# Designing an antibody Fv against a Paenibacillus copper chaperone

The starting design is an antibody Fv set against a copper chaperone from Paenibacillus, or possibly one domain of that protein.

Target: MNDIKVSVGNLCACKEAAIRNAFAGRGALAAINVQEGMIYISYDSRLIYFVEMLEMIEEQGCSVKKLIK

Starting design: VH: EVQLVESGGGVVQPGRSLRLSCAASGFTRGFALSHWVRQAPGKGLEWVAVIFSSSSLKYYADSVKGRFTISRDNSKSTLYLQMNNLRAEDTAVYYCARNRTERVGGRYQHHDAIHYWGQGTLVTVSS VL: QSVLTQPPSVSAAPGQKVTISCSGSSSNIGISPVSWYQQLPGTAPKLLIYDDSKRPSGIPDRFSGSKSGTSATLGITGLQTGDEADYYCGTVDIDVLGEVFGGGTKLTVL

A model of the two together, with the target as the first chain:
Amino acid sequence: MNDIKVSVGNLCACKEAAIRNAFAGRGALAAINVQEGMIYISYDSRLIYFVEMLEMIEEQGCSVKKLIK
Amino acid sequence: EVQLVESGGGVVQPGRSLRLSCAASGFTRGFALSHWVRQAPGKGLEWVAVIFSSSSLKYYADSVKGRFTISRDNSKSTLYLQMNNLRAEDTAVYYCARNRTERVGGRYQHHDAIHYWGQGTLVTVSS
Amino acid sequence: QSVLTQPPSVSAAPGQKVTISCSGSSSNIGISPVSWYQQLPGTAPKLLIYDDSKRPSGIPDRFSGSKSGTSATLGITGLQTGDEADYYCGTVDIDVLGEVFGGGTKLTVL
Repeated sequence: MNDIKVSVGNLCACKEAAIRNAFAGRGALAAINVQEGMIYISYDSRLIYFVEMLEMIEEQGCSVKKLIK
Repeated sequence: EVQLVESGGGVVQPGRSLRLSCAASGFTRGFALSHWVRQAPGKGLEWVAVIFSSSSLKYYADSVKGRFTISRDNSKSTLYLQMNNLRAEDTAVYYCARNRTERVGGRYQHHDAIHYWGQGTLVTVSS
Repeated sequence: QSVLTQPPSVSAAPGQKVTISCSGSSSNIGISPVSWYQQLPGTAPKLLIYDDSKRPSGIPDRFSGSKSGTSATLGITGLQTGDEADYYCGTVDIDVLGEVFGGGTKLTVL
């Protein structure tokens, strides 16, 4: 299991469930903090690729700004 | 079945601009990440830029930020690199490259590795 | 300059084996899958290993990959003269937000 933090723009409470469900469908846990503009992801690299995580966030209308380990 | 063909390389003077193209064919549905990777003569591989499936997410190497722009035209299956304010250190073979998308169960999985490479096009920046 | 460190060259006789190391950090190899690329003289790079240890179709099993911590290793057994090439490790780096490559290793088969 690996952990990353993603700083994102256009994050709102309205998107939390969709983001969480998208990651859960790949066996990953996404914890969303709208006030910080942050998504905390715990994932297995055998089940989801790094580039896929970025695309999943963007598909929900968020913009990826920065990644933090 | 998959092919990537670069074009647009040539000899240009410093400070000038050049636009590279990469024609893609044989790809199935589901656009994968596309890259430009360059290799100066006698040197190693240097990643230049990436454009994601959505076309809105793009990243650049620090050495080219503000000068190069990656883009694509999905109707033509063509990837572009607009190179402005060229410098001698931009002299390199430029490769068009692409990740693989694989169907696993009922979903598409986008790989991290660069599975497909073109033949390269040479850009020489000299006065 | 290279984020990932590889030895500049390795050599061995036909039929023998070699390993090529790739040393990185927690921002790349420690968190992202490693790939290896073969570049024969005068040609484009070709994917040799992905996801640390998997081979694309058409790559013989004498090529192998492994990862431990922040380091990765390419193994080549049964060396052939046609294996003379430059070899690059690559992975995603979360500080770069893109791909990073090692400086390359020239393999000579003597």

All structures and outcomes here are model predictions, plausible but never checked by experiment. Numbering runs sequentially along each chain, not by an antibody scheme. Binder residues carry VH or VL, and unprefixed residues are the target's.

The Fv sits over a target helix bearing F50, V51, L54 and the acidic E52, E55 and E58. VH L33 and VH F52 rest against V51, while VH D112 hydrogen-bonds to the backbone of F50 and V51. Just before the helix, Y49 hydrogen-bonds with VH H111 and VL D51. CDR-L3 covers F50 and the strand residue L67.

## 1. VH Q109E, VL I94L and VL L97F

The predicted binding call for these substitutions is no appreciable change. VH E109 forms a salt bridge with target R26 but lies near the like-charged E52. VL L94 keeps F50 and loses L67 and K69, while the larger VL F97 adds F50 and L54 to its L67 contact. Gains and losses may cancel, and the starting design remains the running best.

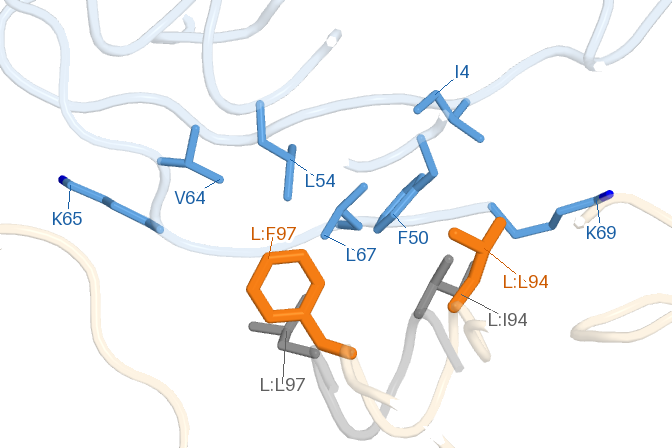
VL I94L and VL L97F near target F50, L54 and L67, with old side chains gray, new ones orange and target residues blue. Here and below, any dashes link polar atoms that lie close in one sampled model; the text goes by what most predictions agree on, which may be fewer bonds.

## 2. VL I94E

This substitution is predicted to impair binding and is not kept. VL I94 lies against target F50, L67 and K69, whereas the glutamate variant cannot be placed reliably. Losing nonpolar contact may hurt in this design, but there is no dependable structure to confirm it.

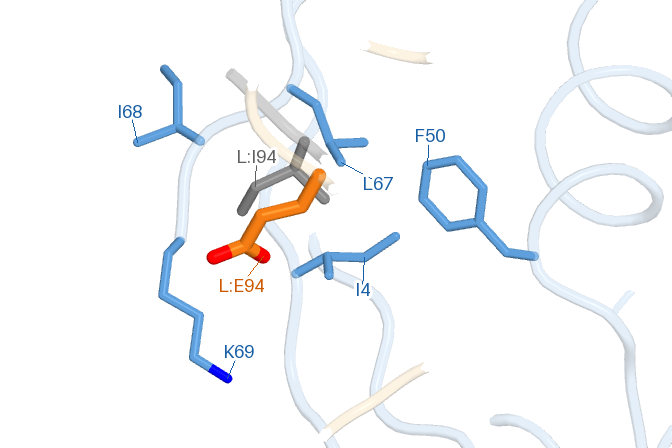
VL I94E beside target F50, L67 and K69.

## 3. VH S53R, VH L57Q and VL S32I

In simulations of the complex, this variant is predicted to bind more favorably than the running best. VL I32 reaches target F50, which the serine did not steadily touch. VH Q57 keeps the E58 contact and adds S63. VH R53 gives up the serine's hydrogen bonds to E55 and only grazes E55 and E59, though its charge suits these acids. All three are carried forward, with their separate contributions unresolved.

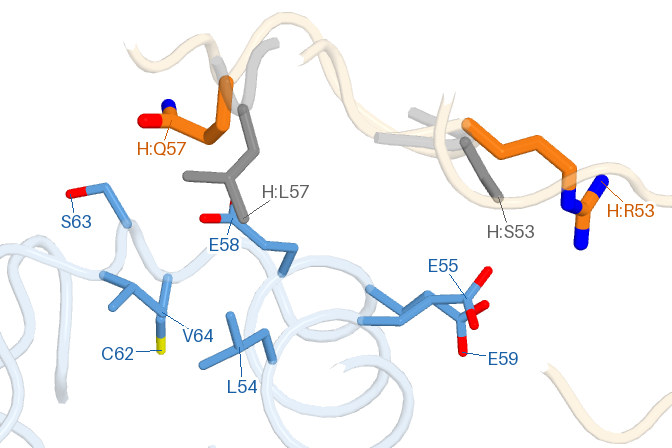
VH L57Q and VH S53R near target E55, E58, E59 and S63.

## 4. VL P33H

Under VL P33H, the predicted affinity moves upward. The proline makes no lasting contact, but histidine hydrogen-bonds to the backbone of target S45 and leans against S45 and Y49. A ring that can also hydrogen-bond seems well suited to this loop. The substitution is kept.

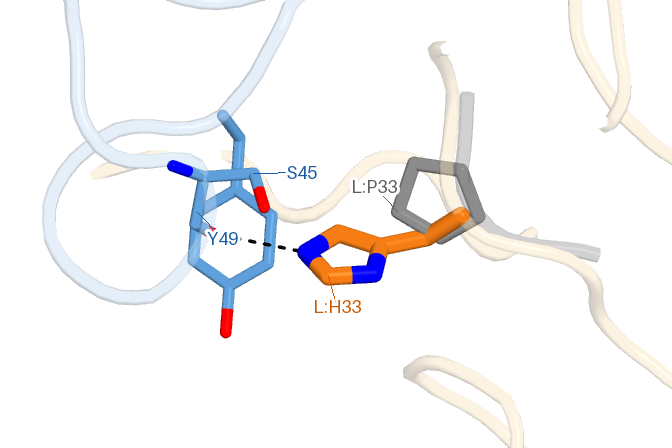
VL P33H with target S45 and Y49.

## 5. VH R53F, VH Y59V and VH D112Q

The computed binding call here is a large loss. In the running best, VH R53 now forms salt bridges with target E52, E55 and E59, and phenylalanine retains only a backbone hydrogen bond to E55. VH Q112 loses the aspartate's bonds to the backbone of F50 and V51, while VH V59 gives up only marginal contacts. Either lost polar network could matter, and nothing is kept.

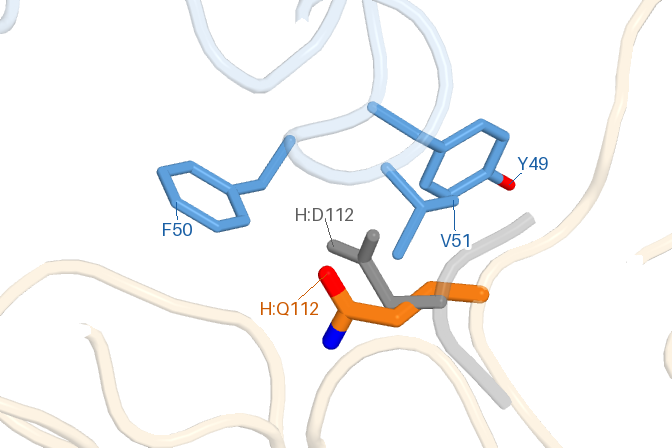
VH D112Q beside target Y49, F50 and V51.

## 6. VH F52H, VL I32L and VL H33F

Together these are predicted to impair binding severely, and they are dropped. The model finds no trustworthy placement for the variant. Histidine is more polar than VH F52, which covers target V51, L54 and E55. VL L32 reshapes a contact with F50, and VL F33 cannot make the side-chain hydrogen bond to S45. Any of these could contribute.

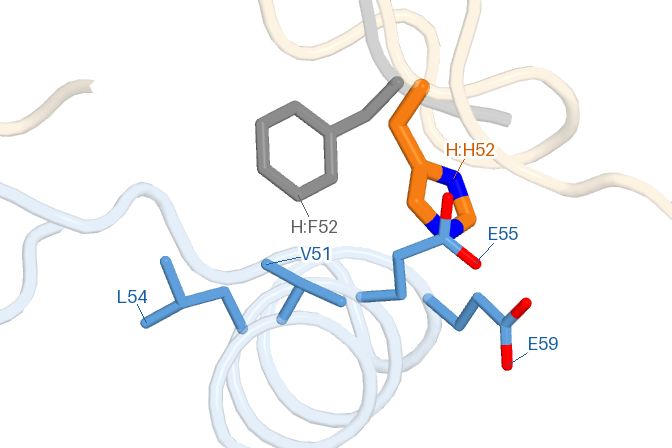
VH F52H, laid onto the earlier design's pose, near target V51, L54 and E55.

## 7. VH D112S and VL D51E

In simulation, this variant is predicted to bind far less favorably than the running best and is set aside. Its position on the target is uncertain. Both aspartates touch target Y49, and VH D112 also bonds to the backbone of F50 and V51. Serine removes one charge and glutamate pushes the other outward, plausibly upsetting a precise fit.

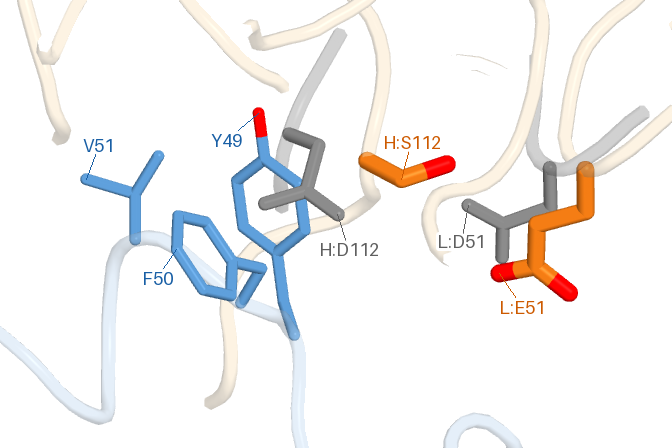
VH D112S and VL D51E around target Y49, F50 and V51.

## 8. VH R53S, VH Q109E and VL I94V

Under these substitutions, the predicted affinity hardly moves. VH S53 loses the salt bridges but hydrogen-bonds to target E55, while VH S54 and VH S55 gain bonds to E55 and E58. VH E109 loses a hydrogen bond to R26, and VL V94 keeps F50 and L67 but not K69. Neutral donors may therefore stand in for arginine along the acidic helix. The running best is unchanged.

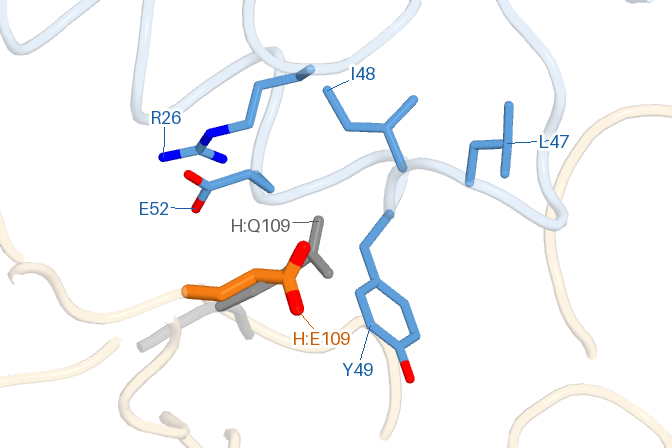
VH Q109E among target R26, Y49 and E52.

## 9. VH Y108T, VL V92I and VL D95L

The modelled binding call for this set is a gain. VL I92 keeps the contact with target F50 using a slightly larger side chain. VL L95 brushes L67, where aspartate had no steady partner, and VH T108 gives up a faint contact with E52. A more nonpolar CDR-L3 may suit this patch, although the contacts change too little to settle it. All three are carried forward.

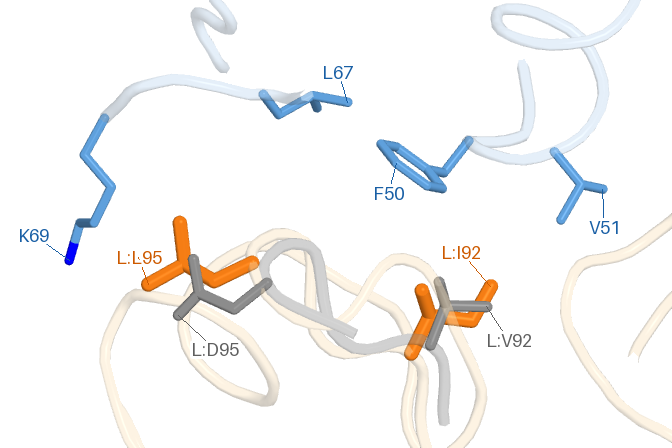
VL V92I and VL D95L near target F50, L67 and K69.

## 10. VH L33R, VH H111T and VH D112G

This combination is predicted to weaken binding greatly and is discarded. No reliable complex emerges. Arginine brings a charge to a position beside nonpolar target V51, threonine removes the ring that meets Y49, and glycine has no side chain to bond to the backbone of F50 and V51. Their effects cannot be separated.

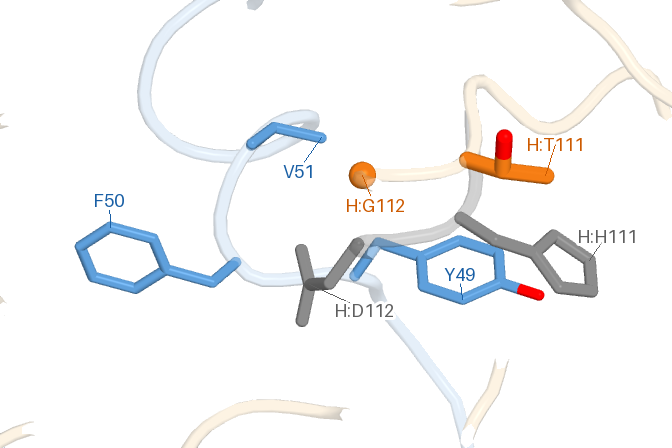
VH D112G and VH H111T beside target Y49, F50 and V51.

## 11. VH L33V, VH Q57N and VH R107Y

This variant is predicted to bind less favorably than the running best and is not kept. VH V33 still touches target V51 and E55, and VH Y107 removes a like-charge pairing with R26. The shorter VH N57 trades a hydrogen bond to the L54 backbone for one to E58, and VH H110 loses its bond to E55. Those lost bonds may outweigh the relief of repulsion.

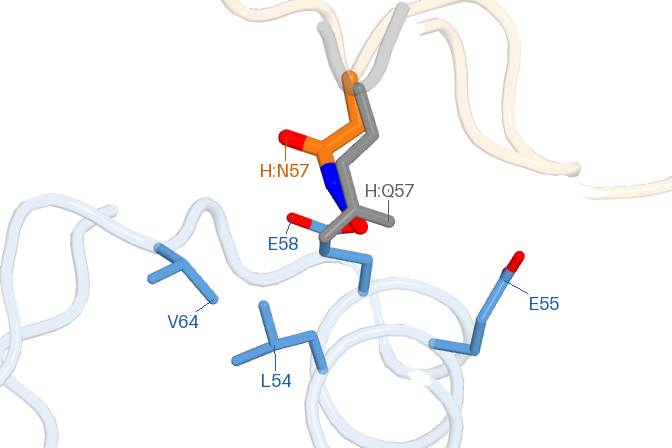
VH Q57N near target L54 and E58.

## 12. VH L33H

Under VH L33H, the computed affinity moves downward, so leucine stays. Histidine touches the same target residues, V51 and E55. Nearby, VH S54 gains bonds to E55 and E59, but VH Q57 loses its bond to L54 and VH H110 its bond to E55. A polar ring may fit poorly against V51 and disturb its neighbors.

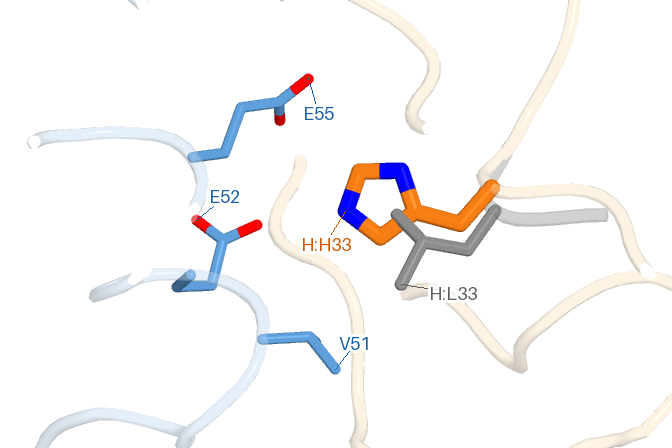
VH L33H beside target V51, E52 and E55.

## 13. VH L33P and VL I94E

The predicted binding call for this pair is a gain, and both are kept. Compact, nonpolar VH P33 holds target V51 while releasing E55, and VH R53 regains a salt bridge with E59. VL E94 still lies against F50 and L67 but loses K69, so no new charge pair at this position explains the result. VL I94E alone is predicted to be unfavorable in variant 2. The proline or the intervening substitutions may account for the difference.

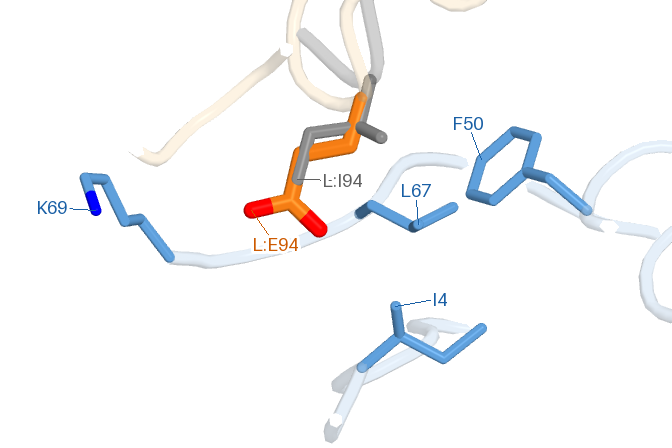
VL I94E near target F50, L67 and K69.

## 14. VH T101V, VL I31A and VL P56A

These substitutions are predicted to impair binding sharply and are dropped. VL I31 makes backbone hydrogen bonds to target N2 and Y43, which alanine only skims. Contacts with V51 and K69 also disappear elsewhere. The isoleucine may help position CDR-L1, although the other two sites, neither in steady contact with the target, could act indirectly.

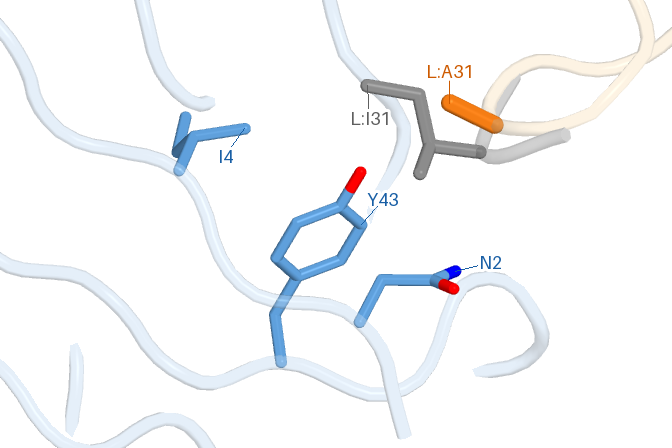
VL I31A with target N2, I4 and Y43.

## 15. VH D112N

In simulations, this variant is predicted to bind much less favorably than the running best, so aspartate stays. Asparagine keeps the same contacts, including the bonds to the backbone of target F50 and V51, though VH H111 loses its bond to Y49. Charge is a likely explanation. F50 and V51 begin a helix, where exposed backbone NH groups favor a carboxylate. This fits the large predicted losses in every variant that replaces VH D112.

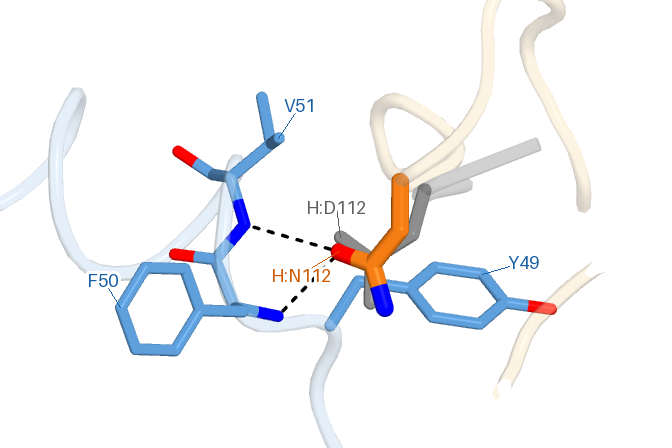
VH D112N beside target Y49, F50 and V51.

## 16. VH Q109E

Under VH Q109E, the predicted affinity falls steeply, so glutamine stays. Glutamate keeps target Y49 and forms a salt bridge with R26, but it sits near E52, and VH H110 loses its contacts with E55. Repulsion may outweigh the new bridge. Variants 1 and 8 tolerate this substitution in other company, so its cost appears to depend on context.

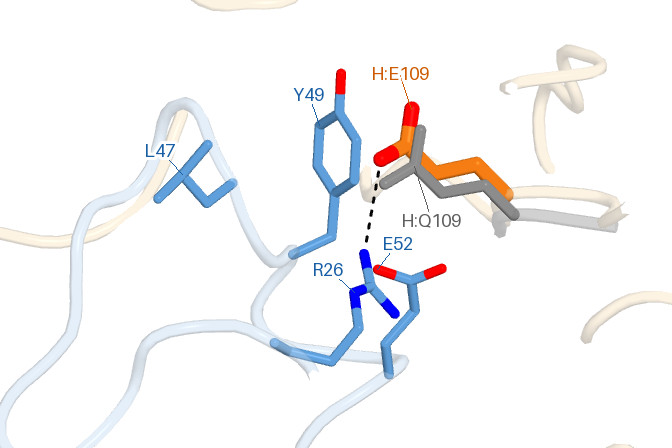
VH Q109E among target R26, Y49 and E52.

## What the target wants from a binder

The best design is variant 13, predicted to bind far better than the start, with a confidently modelled interface. It carries VH L33P, VH S53R, VH L57Q, VH Y108T, VL S32I, VL P33H, VL V92I, VL I94E and VL D95L.

Final design: VH: EVQLVESGGGVVQPGRSLRLSCAASGFTRGFAPSHWVRQAPGKGLEWVAVIFRSSSQKYYADSVKGRFTISRDNSKSTLYLQMNNLRAEDTAVYYCARNRTERVGGRTQHHDAIHYWGQGTLVTVSS VL: QSVLTQPPSVSAAPGQKVTISCSGSSSNIGIIHVSWYQQLPGTAPKLLIYDDSKRPSGIPDRFSGSKSGTSATLGITGLQTGDEADYYCGTIDELVLGEVFGGGTKLTVL

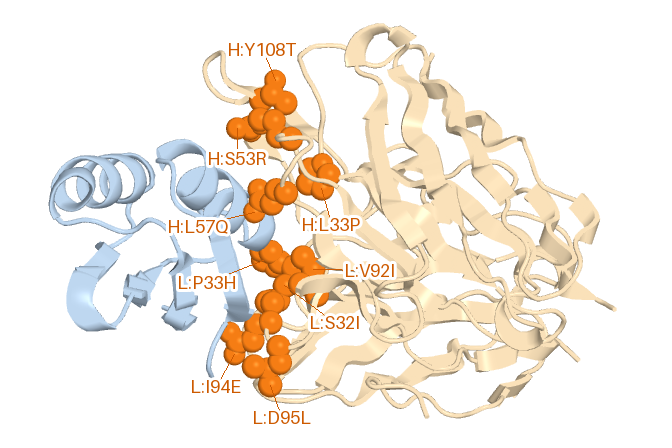
The whole final complex, with the target pale blue, the binder pale orange and side chains that differ from the start as orange spheres.

The predictions favor a binder centered on target Y49, F50 and V51. The clearest preference is for aspartate at VH 112, facing the helix's opening backbone. Around Y49 they favor side chains that both pack and hydrogen-bond: VH H111, VL D51 and VL H33, which also reaches S45.

The favored design covers F50 with VL I32 and VL I92, and V51 with VH P33 and VH F52, while VL I31 holds CDR-L1 against N2 and Y43. Along the acidic helix, it offers donors such as VH R53, VH Q57 and VH H110. VL 94 accepts several side chains, depending on its surroundings.

The predictions argue against neutralizing VH D112, placing histidine at VH 33, or adding an acid at VH 109 beside target E52, even when it gains a salt bridge.